Designing a minibinder against RecX

An alanine near the end of a helix presents little more than a methyl group and its own backbone to an approaching protein. Such a residue lies in the site considered here, among leucines and charged side chains on the regulatory protein RecX from Pseudonocardiaceae. The binder is a helical protein of 78 residues.

The target sequence is MARQVNRDSATDSATDTVADSDAVDGPAGAGEPGESGPDDQFRQAKSVCLRLLAVRPRTRAGLATALARKGFDEETSGEVLDRLERAKLIDDAEYAEMMVRSKHTHQGLGRRGVKSQLIRQGVDADTAEQAVRAIDPADEEQRARELVRKRLRGMTRLADHAVIRRLVAVLARKGYSEGLAFRVVREELASAGRDTDSLDGVADET

The starting binder is MKEIKEILKKLKKSEKKISKEEFIKYLEELLKEGMNSELIKIFIEQLKESENKEEQRQYKQFAIKLLYKMLKEEEKNV

Here is the predicted structure of the unmutated complex.
């Protein structure tokens, strides 16, 4: 299982961008005599980055954090990361496109949820925004409707007021905007023959 | 270096039909030719840990792409 393709975007990773690197490398100063010079530090930092990249795609910021934890200074780290970025071994825009596919297309997150996750991974706000712009607003709305319809089937015994609150909360957690969430929930309840106005204690006695 | 390019060319040509075991065999050839051994070992470990054929296929494509980028970067570093 190439678990990184389907699982590296799980919710537990916000604080763990470095946790998986400790099993890979020893300290930077453990080299042979005479290998501690600036060129050796560059090579060692590059090796750390390449080992992390072999497991899964990484952002520039994620690699910078990993290098800092390994004790590399900012100048060496910046030079390594610049080199890797020029070679397209690091590409935050490509990372963002992959995240959009993984989170929106396969996991049903709304654009705000995908953008929030990109920012948390260290992708700059402009790059994150550009990536989520690729999400068709109509496709986003359709996915929100599909989620509501699926969840609504399990709520046939709940009062409509509770259904509304629960469904809006579900969409909010999935990163859909409040306006879209309320509109989709209201429209889907109406389509299912449930009227939010008729449920506040004016229900027919039948 | 030229042998490394030939191995990568074979991998890319067969990437959609090659089994996990055959892919690992090519990775072991890259080790013998002196390509970055730490990376190659990680690729082998990741493939051995995967039981899902679709995930294996995606990882093979990822690994080939990474190997080509590394080779290209090393050539420009001369």
């Amino acid at each position: 299982m190439a678990r990184q393709v389907n699982r590296d975007s799980a919710t537990d990773s916000a604080t763990d961008t470095v946790a998986d690197s400790d099993a890979v490398d020893g300290p930077a100063g453990a080299g042979e005599p005479g290998e501690s010079g600036p060129d050796d530090q560059f090579r060692q930092a590059k090796s750390v980055c390449l080992r992390l990249l072999a497991v899964r795609p990484r952002t520039r910021a994620g690699l910078a954090t990993a290098l800092a934890r390994k004790g590399f200074d900012e100048e060496t780290s910046g030079e390594v990361l610049d080199r890797l970025e020029r070679a397209k071994l690091i590409d935050d825009a490509e990372y963002a496109e992959m995240m959009v596919r993984s989170k929106h297309t396969h996991q049903g997150l709304g654009r705000r949820g995908v953008k929030s996750q990109l920012i948390r991974q260290g992708v700059d706000a402009d790059t994150a925004e550009q990536a989520v712009r690729a999400i068709d607003p109509a496709d986003e709305e359709q996915r929100a409707r599909e989620l509501v319809r699926k969840r609504l089937r399990g709520m046939t015994r709940l009062a409509d007021h509770a259904v509304i609150r629960r469904l809006v909360a579900v969409l909010a957690r999935k990163g859909y905007s409040e306006g879209l969430a309320f509109r989709v929930v209201r429209e889907e309840l109406a389509s299912a023959g449930r009227d939010t106005d008729s449920l506040d204690g004016v229900a027919d006695e039948t | 270096m030229k042998e490394i390019k030939e191995i990568l060319k074979k991998l890319k040509k067969s990437e959609k039909k090659i089994s996990k075991e055959e892919f690992i065999k090519y990775l072991e050839e890259l080790l013998k030719e002196g390509m970055n051994s730490e990376l190659i070992k990680i690729f082998i470990e990741q493939l051995k840990e995967s039981e899902n054929k679709e995930e294996q296929r995606q990882y093979k494509q990822f690994a080939i792409k990474l190997l080509y980028k590394m080779l290209k970067e090393e050539e420009k570093n001369v």

All structures and binding effects described here come from a computer model, not from experiment.

The alanine is the target's Ala54. From helix 3 of the binder, Leu39, Ile42 and Phe43 pack around it, while Glu38 engages the target's Ser47 and Arg51. From binder helix 4, Tyr59 hydrogen-bonds to the Ala54 backbone, and later residues reach the target's Leu89, Glu94 and Arg83. Every mutation is in the binder, and each mutant is built from and compared with the best design so far, called the baseline.

Leu39Gln with Phe62Ile is predicted to make the binder stick much less tightly. Leu39 packs on the target's Leu50 and Ala54, and Phe62 on its Leu53, Arg56 and Pro57. The mutant docks differently, with Gln39 at the target's Ala87 and Leu89 and Ile62 on its Leu50, Arg51 and Ala54. Either a polar amide on a nonpolar patch or the loss of the ring could be responsible.

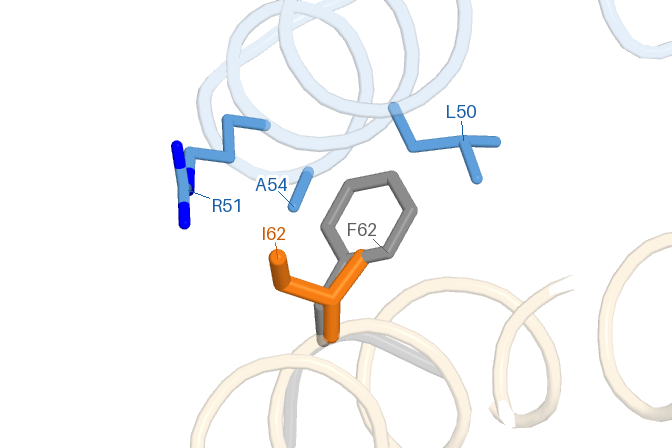
Phe62Ile near target Leu50, Arg51 and Ala54, with the old binder laid onto the new pose, the old side chain gray, the new one orange and target residues blue. Here and below, any dashes link polar atoms that lie close in one sampled model; the text follows the consensus of the predictions, so the two can differ.

The Leu39Met, Leu66Ile mutant is expected to gain affinity, and it becomes the baseline. Both residues keep their target partners, Leu50 and Ala54 for Met39 and Leu89 for Ile66. Binder Phe62 adds contact with the target's Val55, while binder Glu73 loses its salt bridge to Lys46. Nonpolar side chains of a new shape may fit better, but neither mutation can be credited alone.

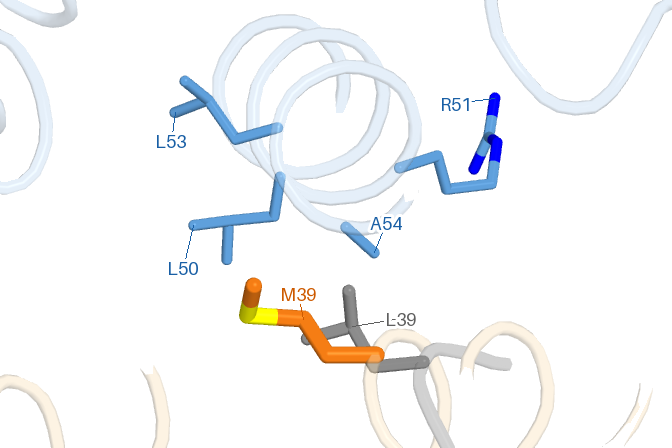
Leu39Met beside target Leu50, Arg51, Leu53 and Ala54.

For Glu38Asn with Phe43Ala, the computed verdict is a large loss. No reliable complex emerges. Asparagine lacks the charge that pairs Glu38 with the target's Arg51, and alanine lacks the ring that covers its Ala54, so helix 3 probably gives up two holds at once.

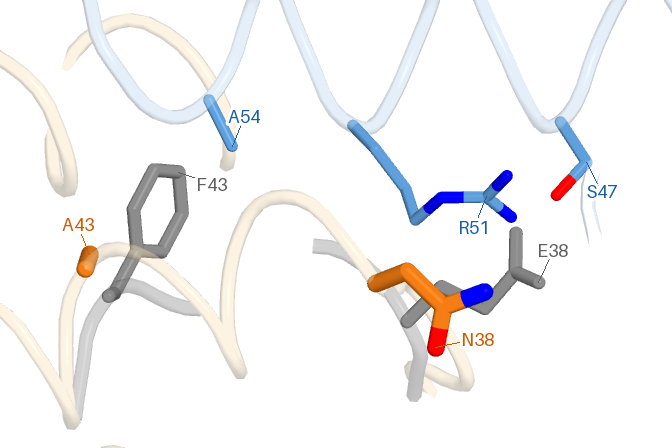
Glu38Asn and Phe43Ala laid onto the earlier pose, near target Ser47, Arg51 and Ala54.

Tyr59Leu gives a binder that is likely, by prediction, far looser than the baseline. The model cannot place it with confidence. Leucine has no hydroxyl to offer the backbone of the target's Ala54, and since this mutation stands alone, the tyrosine appears to be an anchor.

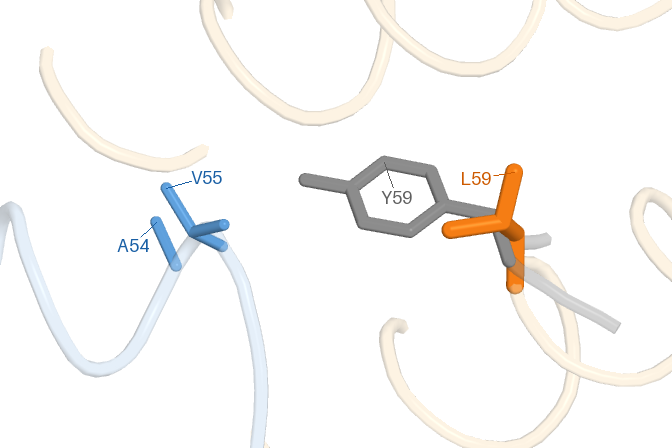
Tyr59Leu beside target Ala54 and Val55.

Tyr59Asp with Lys69Leu is a probable severe impairment in the model. Again the binder finds no dependable position. Besides Tyr59, it gives up a lysine that hydrogen-bonds to the backbone of the target's Lys88, packs on Lys88 and Leu89, and forms a salt bridge with Glu94. Losing the tyrosine might be enough by itself.

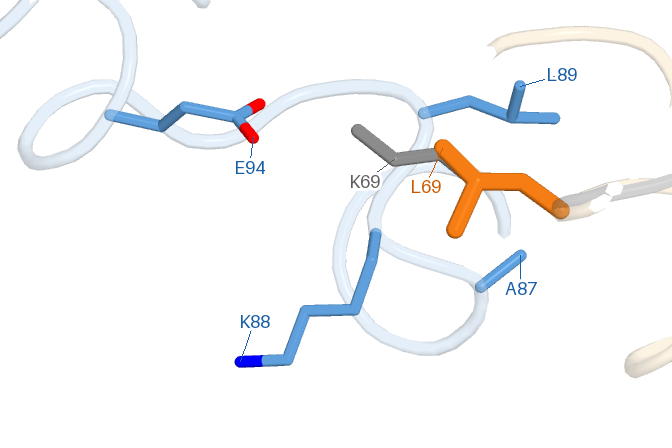
Lys69Leu laid onto the earlier pose, near target Ala87, Lys88, Leu89 and Glu94.

Put simply, Phe43Leu with Lys69Met weakens predicted binding. Leu43 only grazes the target's Ala54, and the binder shifts. Met69 settles on the target's Leu50, Leu84 and Leu89, without the lysine's hydrogen bond or salt bridge. The new nonpolar contacts seem not to repay what the pair loses.

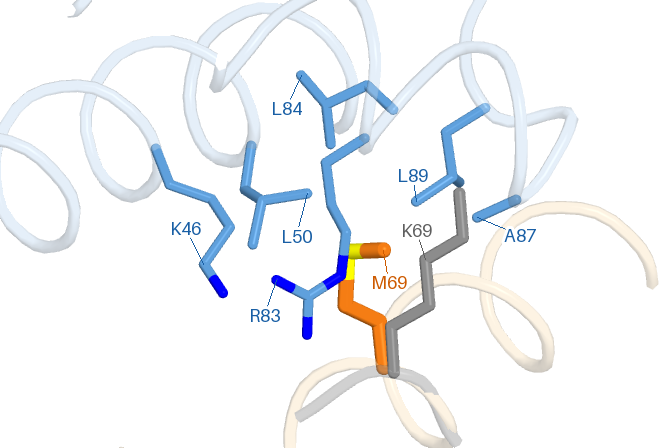
Lys69Met near target Lys46, Leu50, Arg83, Leu84, Ala87 and Leu89, with the old binder laid onto the new pose.

The Gln46Asp, Lys69Asn mutant is expected to lose much of its affinity. Its placement is uncertain. Binder Gln46 only brushes the target's Val55, so suspicion falls on Asn69, which is short and uncharged and cannot form a salt bridge with Glu94. The new aspartate may contribute too.

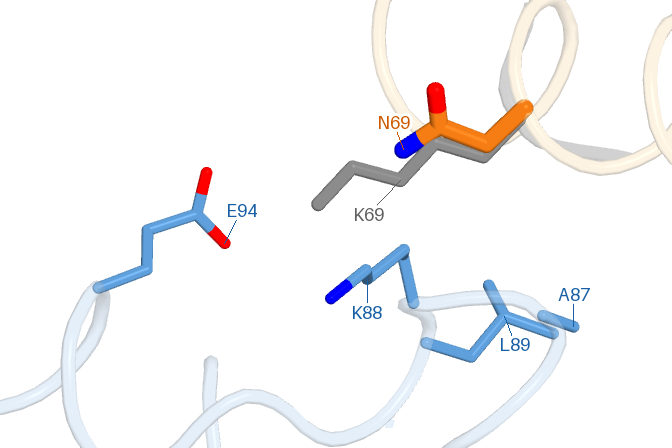
Lys69Asn laid onto the earlier pose, near target Ala87, Lys88, Leu89 and Glu94.

For Met39Tyr, the modelled verdict is a heavy loss. Where methionine packs on the target's Leu50 and Ala54, tyrosine scarcely meets either, and binder Phe62 leaves Val55. The patch accepts leucine and methionine, so a rigid ring with a polar tip is probably the wrong shape for it.

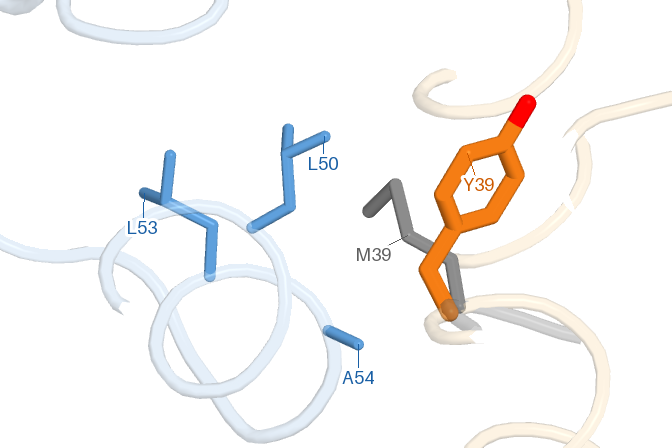
Met39Tyr beside target Leu50, Leu53 and Ala54.

Phe62Tyr is predicted to bind more tightly than the baseline, and it is carried forward. Phenylalanine packs along the target from Ala54 to Pro57. In a shifted pose, tyrosine packs on Leu53, Arg56 and Pro57 and hydrogen-bonds to the backbone of Leu53 and Arg56. Backbone groups at a helix end often lack partners, which plausibly explains the value of the added hydroxyl.

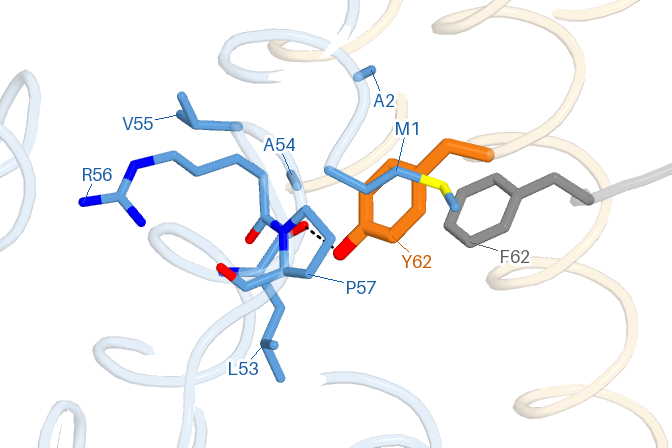
Phe62Tyr with target Met1, Ala2 and Leu53 through Pro57.

Tyr59Asn registers in the model as a probable impairment. Asparagine keeps no lasting contact with the target, and the hydrogen bond to Ala54 disappears. Binder Gln46 gains one to the Val55 backbone and Glu73 recovers Lys46, but without making up the loss. Polarity at position 59 appears insufficient without tyrosine's reach.

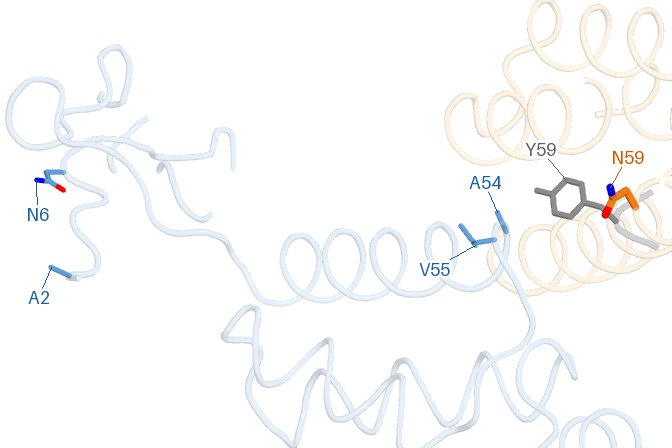
Tyr59Asn with target Ala2, Asn6, Ala54 and Val55.

Together, Lys69Arg and Met70Leu make the binder stick more tightly in the calculation, giving a new baseline. Arginine preserves the lysine's contacts with the target's Lys88, Leu89 and Glu94. Leu70 keeps the methionine's contact with Leu89 and adds Leu50, and binder Glu73 regains its salt bridge to Lys46. Fuller nonpolar packing may help, although the two mutations are not tested apart.

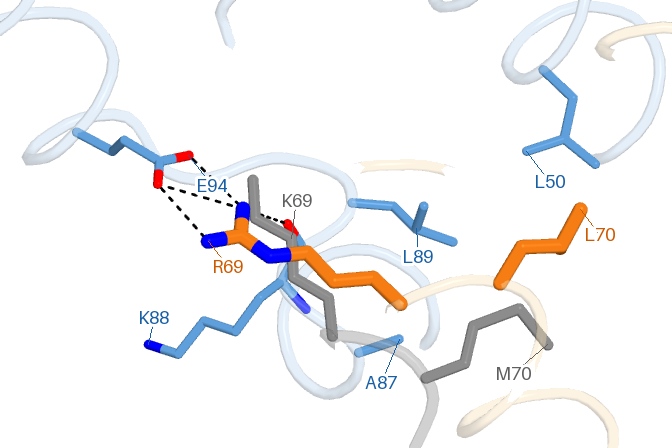
Lys69Arg and Met70Leu beside target Leu50, Ala87, Lys88, Leu89 and Glu94.

The Asn36Glu, Ile42Lys mutant is expected to lose affinity. Position 36, in a binder loop, newly touches the target's Leu50. Ile42 packs on the target's Arg51 and Ala54, whereas Lys42 lies on Ala54 and Val55, and binder Glu38 loses its bonds to Ser47 and Arg51. A positive charge so near Arg51 may disturb that network.

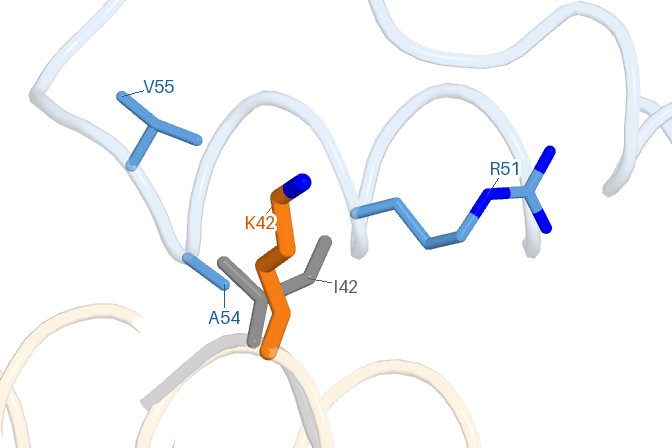
Ile42Lys near target Arg51, Ala54 and Val55, with the old binder laid onto the new pose.

For Phe43Met with Glu54Lys, the computed verdict is neutral, and the baseline stands. Met43 makes less contact with the target's Ala54 than the ring does, and binder Lys54, replacing a residue with no steady partner, just reaches the target's His106. The ring seems dispensable in this combination.

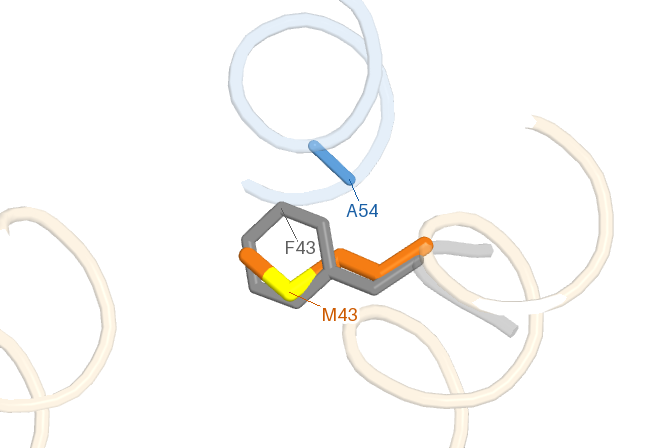
Phe43Met beside target Ala54.

Glu38Asp leaves predicted binding on par with the baseline and is not kept. The shorter acid loses the hydrogen bond to the target's Ser47 but retains the salt bridge with Arg51, suggesting that the charge is the more important feature.

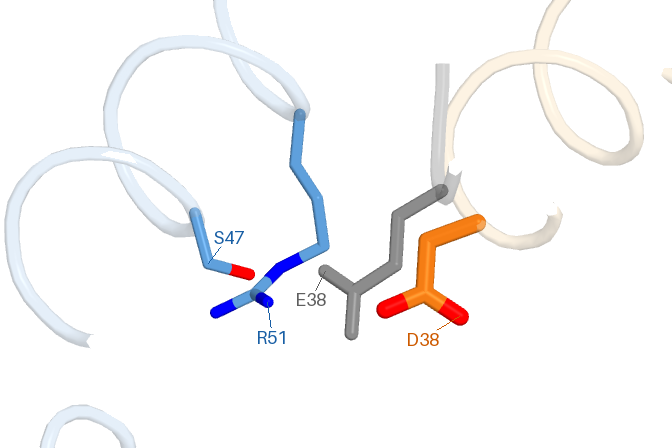
Glu38Asp beside target Ser47 and Arg51.

Ile24Leu with Tyr68Leu is a probable wash in the model and is set aside. Neither position, in binder helices 2 and 4 respectively, holds a steady contact with the target before or after.

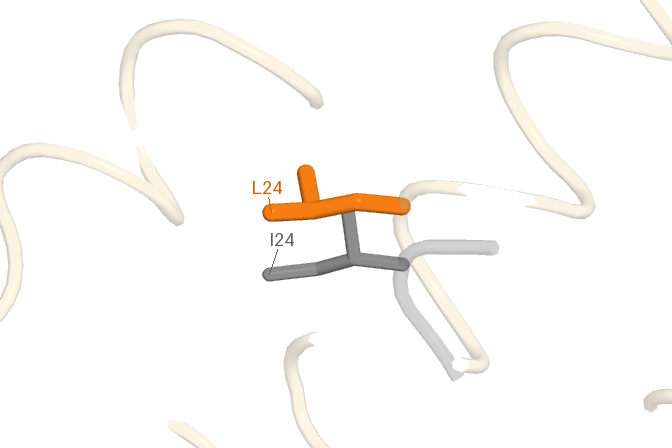
Ile24Leu, with no target residue close enough to draw.

With Glu45Arg and Glu73Ser, the binder is predicted to stick about as well as before, so the baseline stays. Position 45 has no regular partner. Ser73 gives up salt bridges to the target's Lys46 and Arg83, while the backbone of binder Val78 gains a hydrogen bond to Arg83. These bridges may be worth little, or their loss may be offset.

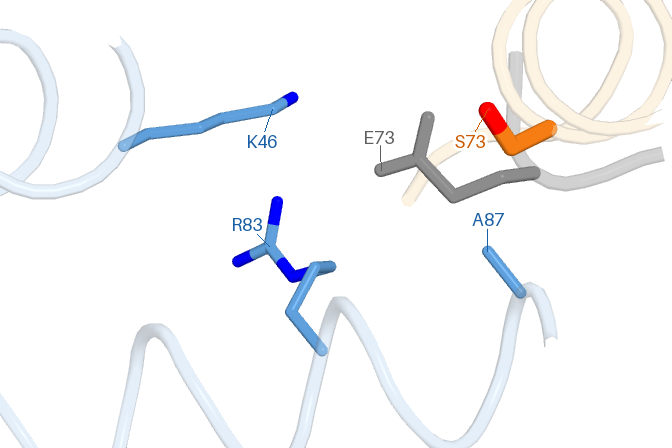
Glu73Ser near target Lys46, Arg83 and Ala87.

The Phe43Met, Arg69Asp mutant is expected to lose affinity sharply. No trustworthy complex forms. Since Met43 is tolerated in another pairing, the likelier cause is Asp69, which replaces a long cation with a short anion facing the target's Glu94.

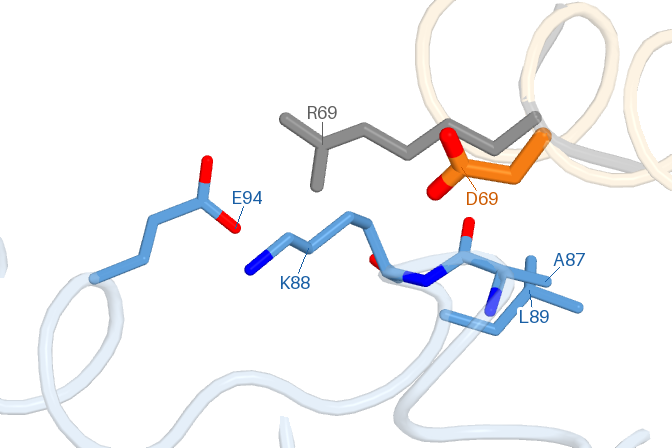
Arg69Asp laid onto the earlier pose, near target Ala87, Lys88, Leu89 and Glu94.

The best design overall carries Leu39Met, Phe62Tyr, Leu66Ile, Lys69Arg and Met70Leu. It is predicted to bind far better than the starting design, through a confidently modelled interface.

Its sequence is MKEIKEILKKLKKSEKKISKEEFIKYLEELLKEGMNSEMIKIFIEQLKESENKEEQRQYKQYAIKILYRLLKEEEKNV

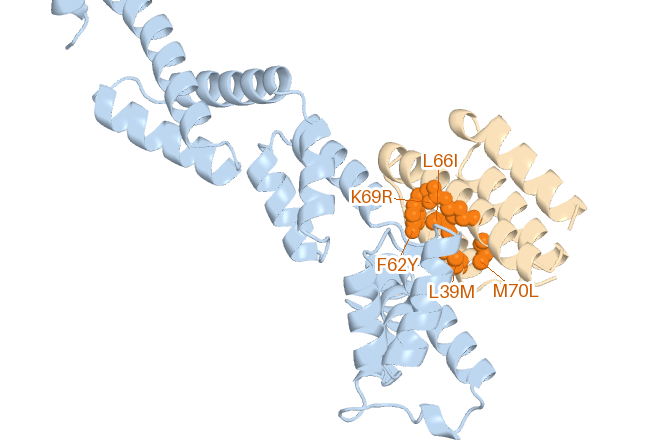
The final complex, with the target pale blue, the binder pale orange and side chains that differ from the start as orange spheres.

For this target, the predictions favor tyrosines at binder positions 59 and 62, where they can hydrogen-bond to the target's backbone at Leu53, Ala54 and Arg56. They favor aliphatic side chains at binder positions 39, 42, 66 and 70, covering the target's Leu50, Ala54 and Leu89. Position 38 suits either acid opposite the target's Arg51, and position 69 suits a long cation opposite Glu94, which binder Lys65 also engages. Positions 43 and 73 appear more forgiving.

The clearest things to avoid are replacing Tyr59 and putting tyrosine at position 39. On evidence from paired mutations only, the predictions also disfavor removing the charge at 38 or 69 and placing lysine at 42.